The target, a bacterial lipoyl-binding domain-containing protein: MRKFNITVNGKTYEVEVEEVGGVSAPAKMAPISAPKASVPAAAPNEPAAQPKAQAPVTGGESVTAPMPGKVFKVIKGEGTQVKNGEVVMILEAMKMENEITAPLDGTVQQIAAKEGTAVNPGDVLFIIG

The starting design, a 93-residue minibinder: SLFDYDPQNMSDKELIRLAKLYIRRVKKDLKELYKEDSPIAKRIVSFGESLLEFLQYHLRMAKQGKLTKVERYQAGMIAIKRMKRFMRMVANR

The two are predicted to dock like this:
């Protein structure tokens, strides 16, 4: 009787050593080096709270999320020229779609928060330069 | 008027004032809409309740000083646009 059932990350490993005499104790099972790092079903909404999408880009105006939500759609992608007040993306928050606009004229230098990304207040959405 | 705000230079104090004013107006209209039992009125109520939640959130954040200038700009732009739409929906029902 030397059967081991190990469940890791929702996966069950069954290790059976059916051998001739001499049962070797499984003294070292540490070398799993977490191969597939598992399921990153990393729901980013746990209280750990650090959904920092990216480092700010130099030389531009960072437009941050004014409330928690999710990026529903990007209207103006990177490289697009925009004017003050022009809609750049739609943020779904508080059960409504909120148009996030460019606070100044310029070019969308970076979309830091992609469609489908959950954001918290203060997360950078895009950079205008 | 209700739309005499400039989001480009929206201070915490101005956002607080705008939010309080819009909250009062939205609540007033919702009170009348709750008396109606039609699909159109229910849709406007849903829109208005979402707008009310948005306004109350930003009122709280502005009072706590938790918004940057850019975030106040976004909140003001959204509030004004949503308020205009809400008032139009109410007027045209």
């Amino acid at each position: 009787m030397r059967k081991f059932n190990i469940t890791v990350n929702g996966k069950t490993y069954e290790v059976e050593v059916e051998e001739v005499g001499g049962v070797s104790a499984p003294a070292k099972m540490a070398p799993i080096s977490a191969p597939k790092a598992s399921v990153p079903a990393a729901a980013p909404n746990e209280p750990a709270a650090q959904p920092k999408a990216q480092a700010p880009v130099t030389g531009g105006e960072s437009v941050t999320a004014p409330m928690p939500g999710k990026v529903f759609k990007v209207i103006k992608g990177e490289g697009t020229q925009v004017k003050n007040g022009e809609v750049v993306m739609i943020l779904e928050a508080m059960k409504m779609e909120n148009e996030i606009t460019a606070p100044l004229d310029g070019t969308v230098q970076q979309i830091a928060a992609k469609e489908g990304t959950a954001v918290n207040p203060g997360d950078v959405l895009f950079i205008i330069g | 008027s209700l739309f005499d705000y400039d989001p480009q230079n929206m201070s915490d104090k101005e956002l607080i004032r705008l939010a309080k004013l819009y909250i009062r107006r939205v609540k007033k209209d919702l009170k009348e809409l709750y008396k109606e039992d039609s699909p159109i009125a229910k849709r406007i109520v849903s829109f208005g309740e979402s707008l009310l939640e948005f306004l109350q959130y930003h009122l709280r954040m502005a009072k706590q000083g938790k918004l940057t200038k850019v975030e106040r700009y976004q909140a003001g732009m959204i509030a004004i646009k949503r308020m205009k739409r809400f008032m139009r929906m109410v007027a045209n029902r």

The site covered the target's strands at E61–T64 and M96–T101 and the neighboring loops. Binder helix 2 lay against the target's nonpolar P66, M67, P68, M94 and M96, while helix 3 crossed the strands, mixing packing with hydrogen bonds. Every structure and outcome here was computed, and none was measured. Each step was compared with the template, meaning the best design up to that point.

In the L51D/R82T variant, the predicted interaction with the target was weakened. Binder R82, in helix 3, had packed against target M96 and hydrogen-bonded to the E97 backbone, while L51, in helix 2, only grazed M96. The variant had no reliable pose, so its contacts could not be read. A shortened side chain at 82 or a charge near the methionine could have been responsible. The starting design remained the template.

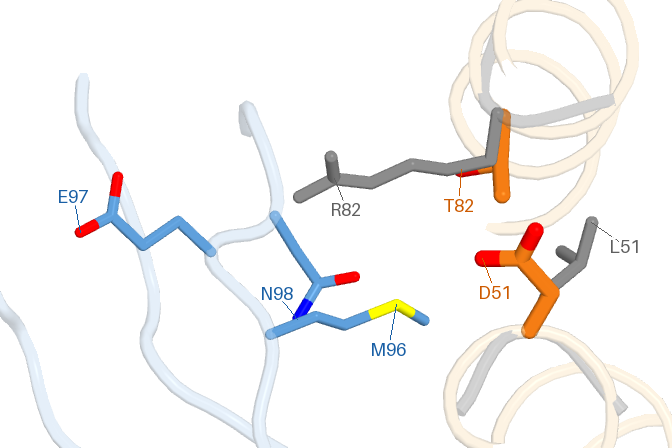
R82T and L51D laid onto the earlier pose near target M96, E97 and N98, with old side chains gray, new ones orange and target residues blue. Throughout, dashed lines are the polar contacts of just the one model drawn; only those that persist from model to model count as bonds in the text.

Per the modelling, Y5F/A19S/Y73F/Q74N appeared to boost binding greatly. Binder positions 5 and 19 made no lasting target contact before or after. In helix 3, F73 gave up the tyrosine's hydrogen bonds to target N84, T101 and A102 but packed along T101, A102 and P103. The shorter N74 lost target V63 and P66, kept I100 and the T101 backbone bond, and added another bond to T101. A nonpolar ring beside a compact amide may have fitted this stretch better, though no substitution was isolated. All four entered the template.

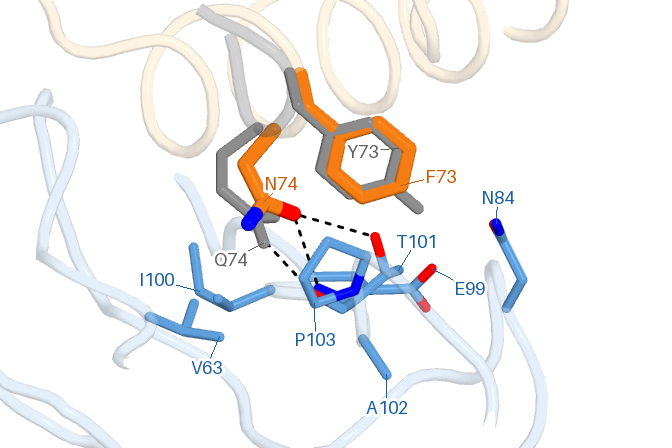
Y73F and Q74N beside target N84, I100, T101, A102 and P103.

Here's what H58F/R82H did to this binder: it raised predicted affinity sharply. In helix 2, F58 traded the histidine's bond to the target P66 backbone for packing on P66 as well as M67, and binder Y57 took up a bond to that backbone. H82 stayed against target M96 and hydrogen-bonded to N98 instead of the E97 backbone. Phenylalanine suits a proline and methionine surface, and histidine offers both a flat face and a polar edge, so either could have helped. Both were carried into the template.

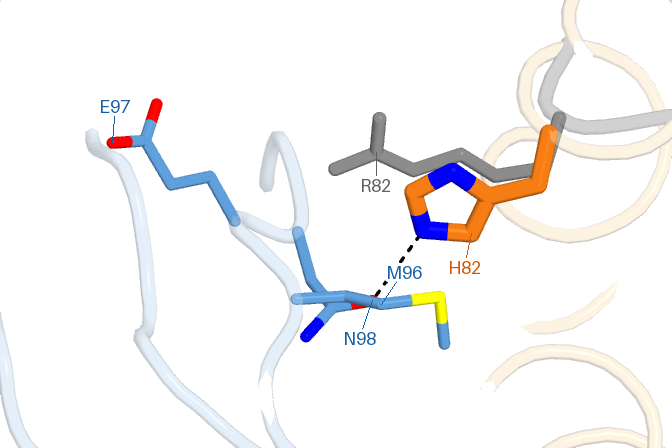
R82H with target M96, E97 and N98.

The Y57L/F58R variant was predicted to bind the target far worse. Binder L57 reached only target M94, where the tyrosine had also covered M67 and P68 and bonded to the P66 backbone. R58 bonded to that backbone but lost the phenylalanine's packing on P66 and M67. Removing both rings probably left too much of this nonpolar patch uncovered, and the template stayed as it was.

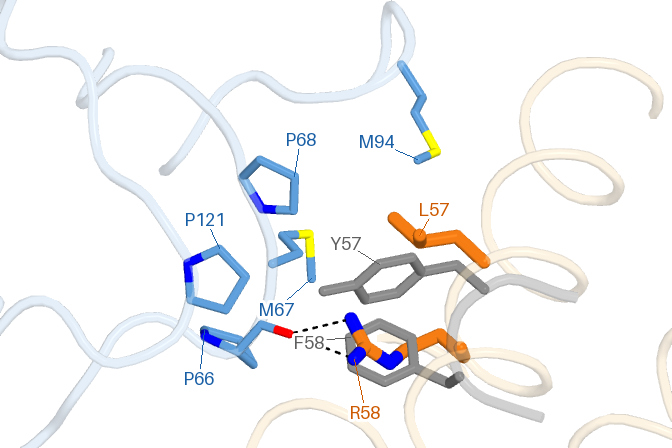
Y57L and F58R facing target P66, M67, P68 and M94.

With F58H/V70A/E71D/F73R, the modelled hold on the target loosened greatly. The pose shifted, and binder H58 lost target M67. In helix 3, A70 lost target V63, and D71 kept the hydrogen bond to T64 but no longer packed on T64 or P66. R73 bonded to target N84 and the P103 backbone while leaving T101 and A102. Packing thinned along both helices, and the new polar contacts apparently could not make up for it.

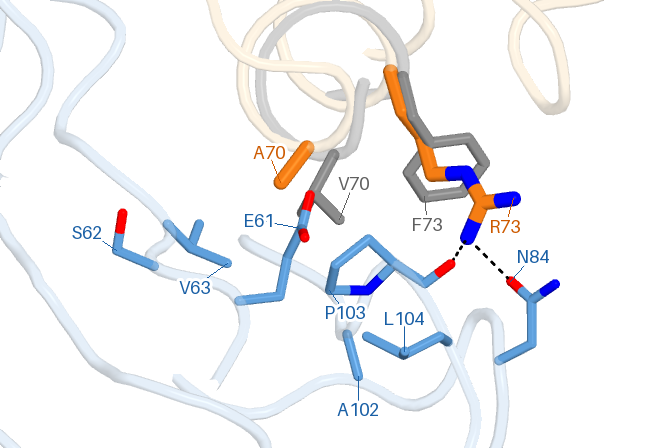
F73R and V70A near target E61, V63, N84 and P103, with the old binder laid onto the new pose.

In the T68V/I78L variant, the predicted interaction was preserved. Binder loop position 68 only skimmed target T64 as either residue. In helix 3, L78 lay against target N98 and E99 just as isoleucine had, suggesting that either branching pattern fitted there. With no clear gain, neither substitution was kept.

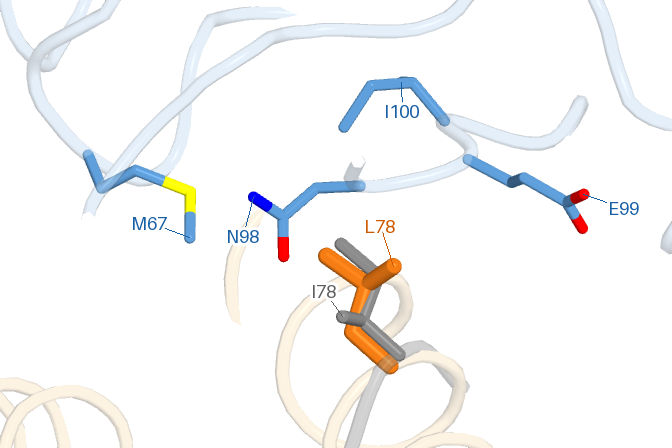
I78L against target N98 and E99.

According to the predictions, Y57L/T68S appeared to compromise binding. Binder L57 again kept only target M94, losing M67, P68 and the bond to the P66 backbone, this time with F58 still present. S68 was as marginal to target T64 as threonine had been. Since position 68 had already tolerated valine, the missing tyrosine was the likelier cause, although it was not tested alone.

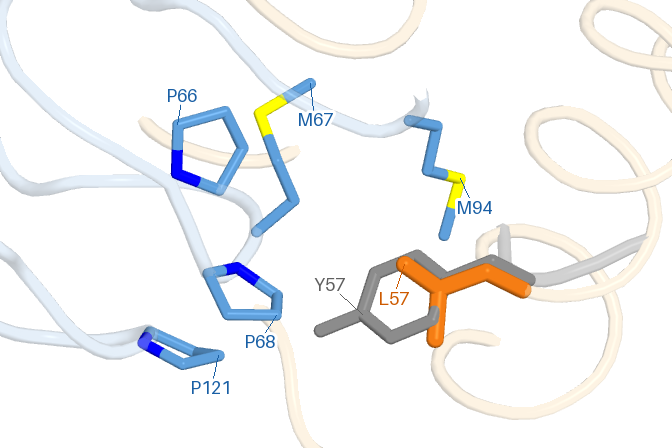
Y57L beside target P66, M67, P68 and M94.

E71Q/F73L lowered the computed affinity. Binder Q71 kept the hydrogen bond to target T64 and the packing on P66, exchanged packing on T64 for A65, and bonded to the A65 backbone. L73 touched only target P103, where the ring had also spanned T101 and A102. Leucine may have been too small for that surface, though the lost charge at 71 could also have mattered.

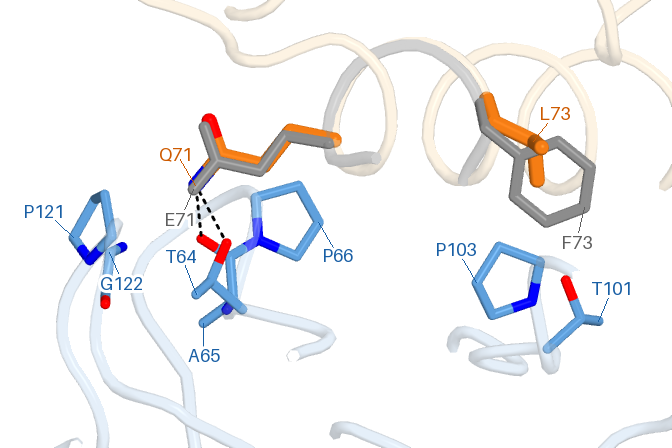
E71Q and F73L with target T64, A65, P66, T101 and P103.

The M77R/H82R variant bound the target far worse in the prediction. Binder M77, in helix 3, had hardly reached target G85 and T101, whereas R77 packed on G85 and bonded to its backbone. R82 returned to the target E97 backbone and dropped the N98 bond, and binder F54 lost target M96. These modest changes did not explain so large a fall, though long cations near binder K81 may have been unfavorable.

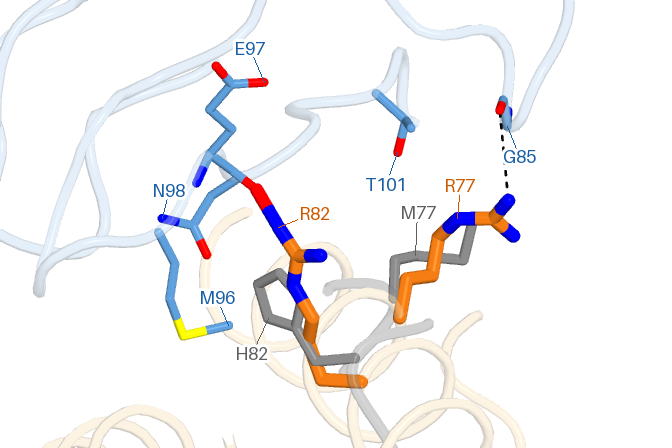
H82R and M77R near target G85, M96, E97, N98 and T101.

With E53Q/L67V, the predicted hold on the target was about the same. Binder Q53, in helix 2, rested on target M94 as the glutamate had, so that contact seemed not to need a charge. In the binder's loop, V67 lost only a glancing contact with target P66. The template was unchanged.

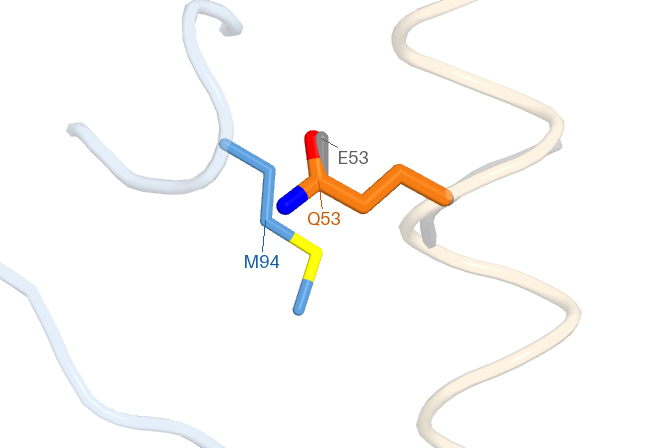
E53Q next to target M94.

In the F47Y/F54D/F58G/K81N variant, the modelled interaction was weakened. Along binder helix 2, Y47 drew back from target M96, D54 kept M94 and M96 but lost M67, and G58 no longer held P66 or M67. In helix 3, N81 gave up the lysine's salt bridge to target E99. A carboxylate is a poor partner for methionines and glycine has no side chain to pack, but the cost could not be divided among the substitutions.

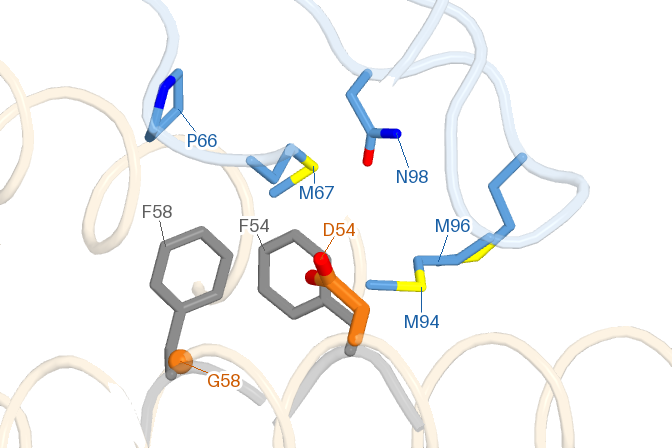
F54D and F58G facing target P66, M67, M94 and M96.

Per the modelling, F58V/E71R/N74K/K81R appeared to compromise binding severely. No dependable pose emerged, so only the old contacts were known: binder F58 on target P66 and M67, E71 on T64 and P66, N74 on I100 and T101, and K81 paired with E99. Reversing the charge at 71 and putting a long lysine in place of the compact N74 could plausibly have disrupted the seating of helix 3.

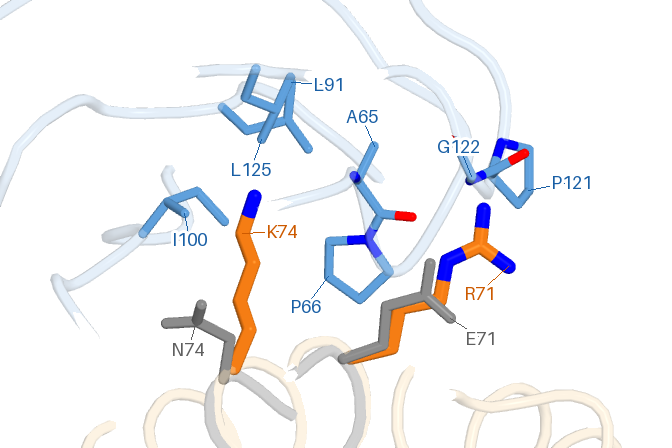
E71R and N74K laid onto the earlier pose near target A65, P66, I100 and G122.

Here's what F58H/V70I/I78Q/H82K did: it lowered predicted affinity sharply. Binder H58 lost target P66, while I70 matched valine's contacts with E61, V63 and P103. Q78 added a bond to the target E99 backbone, and K82 added one to the E97 backbone while keeping M96 and N98. Meanwhile binder F54 came off target M94 and M96, and F73 came off T101. Extra hydrogen bonds again seemed a poor exchange for aromatic packing.

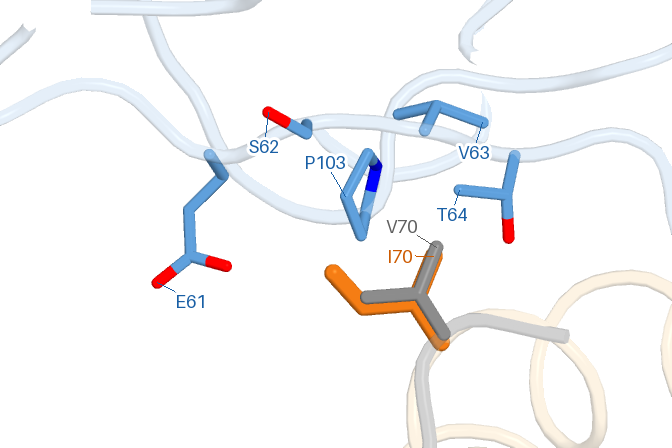
V70I among target E61, V63, T64 and P103.

The F47S/F54L variant was predicted to bind the target about as well. Binder S47 lost the contact with target M96, but L54 still reached M67, M94 and M96. This suggested that the ring at 47 was dispensable and that leucine could serve the methionine cluster. Binder F58 also lost target P66 at no evident cost, a caution against leaning on any single contact. Neither substitution was carried forward.

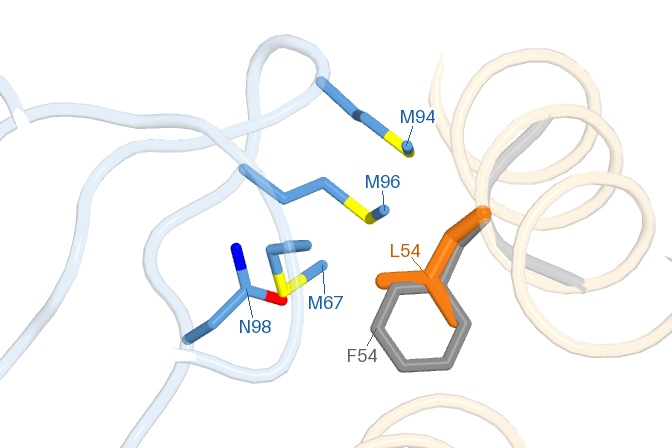
F54L with target M67, M94 and M96, the old binder laid onto the new pose.

With Q8H/V70N/E71L/F73N, the computed hold on the target loosened greatly. In the binder's early loop, H8 lost the glutamine's bonds to target N84 and the P103 backbone. N70 only brushed target V63, L71 kept P66 but lost the T64 bond, and N73 had no stable contact. Binder N74 also lost target I100 and the T101 backbone bond. Polar and nonpolar side chains had effectively traded places on helix 3, probably mismatching the surface beneath.

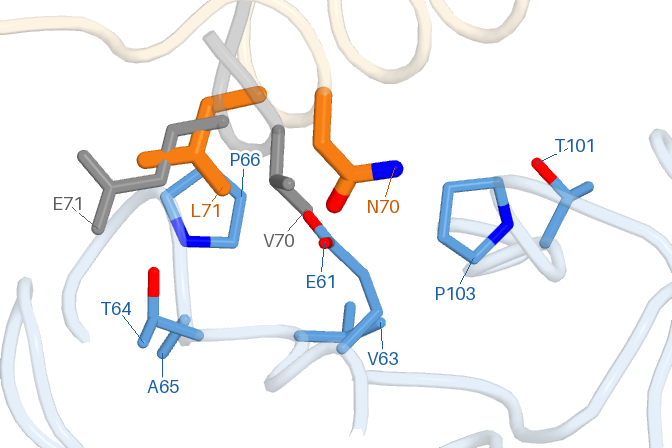
E71L and V70N near target E61, V63, T64, P66 and P103.

In the F5Y/E71M/F73Y/H82K variant, the predicted interaction was greatly weakened. Binder position 5 stayed out of the interface. M71 packed on target P66, P121 and G122 but lost the T64 bond, and K82 swapped the N98 bond for the E97 backbone. Y73 kept the ring's packing and added bonds to target T101 and the A102 backbone, while binder Y57 lost its bond to target P66. The lost bonds may have outweighed the new ones, but no single cause was isolated.

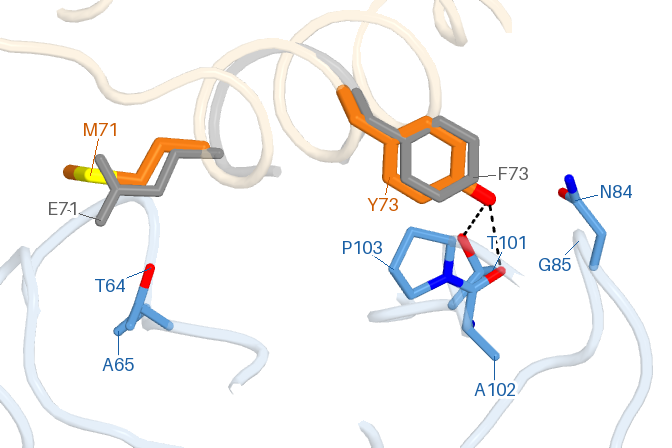
F73Y and E71M with target T64, N84, T101, A102 and P103.

Going by the predictions, F54H/V70I/F73K/H82Q appeared to compromise binding. Binder H54 kept the methionine contacts and added bonds to target N98 and the A93 backbone, and I70 again matched valine. Q82 kept target M96 and N98 and added the E97 backbone. K73, like arginine earlier, bonded to target N84 and the P103 backbone but left T101 and A102. That lost coverage, or a polar ring among methionines, may explain the decline.

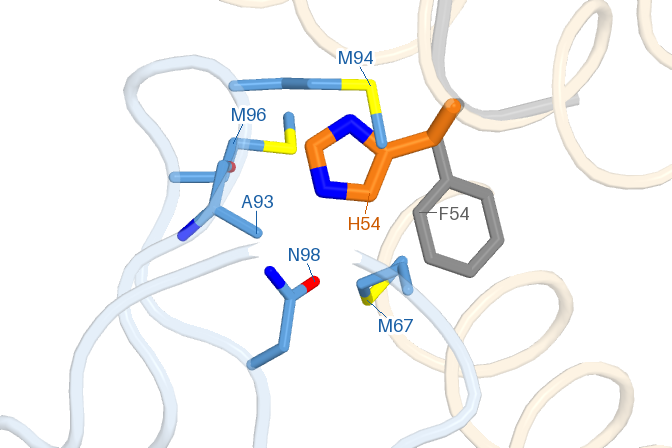
F54H among target M67, A93, M94, M96 and N98.

The best design overall was the template formed at the third step. It carried Y5F/A19S/H58F/Y73F/Q74N/R82H, had a confidently modelled interface and was predicted to bind far better than the start.

Its sequence: SLFDFDPQNMSDKELIRLSKLYIRRVKKDLKELYKEDSPIAKRIVSFGESLLEFLQYFLRMAKQGKLTKVERFNAGMIAIKHMKRFMRMVANR

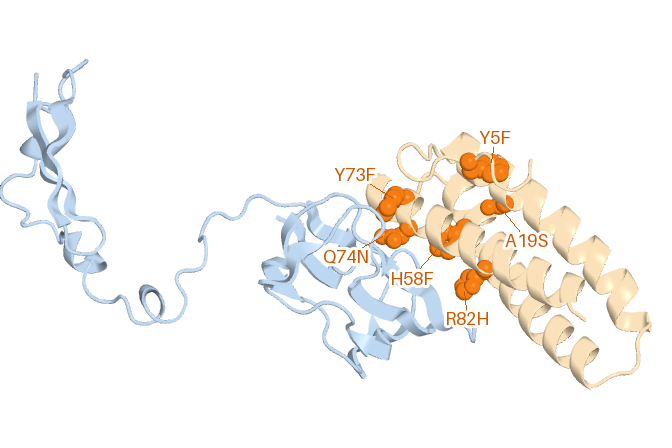
The final complex, with the target pale blue, the binder pale orange and the side chains that differ from the start as orange spheres.

On helix 2, the predictions favored broad, largely nonpolar cover for the target's P66, M67, P68, M94 and M96: phenylalanine or leucine at binder position 54, tyrosine at 57 and phenylalanine at 58. On helix 3 they favored valine at 70 over target V63, glutamate at 71 for T64, phenylalanine at 73 along T101–P103 and asparagine at 74 for T101. Further along, the preferred set was isoleucine or leucine at 78, lysine at 81 opposite target E99, and histidine at 82 between target M96 and N98. Binder Q8 supplied bonds to target N84 and P103, while binder positions 47, 53, 67 and 68 looked tolerant of the changes seen in the neutral variants.

Because substitutions always came in groups, these preferences are inferences. The predictions argued against shrinking Y57, putting small or polar residues at 54 or 58, replacing E71 or F73, and using long cations at 74, 77 or 82. Above all, they did not favor giving up nonpolar packing to gain hydrogen bonds.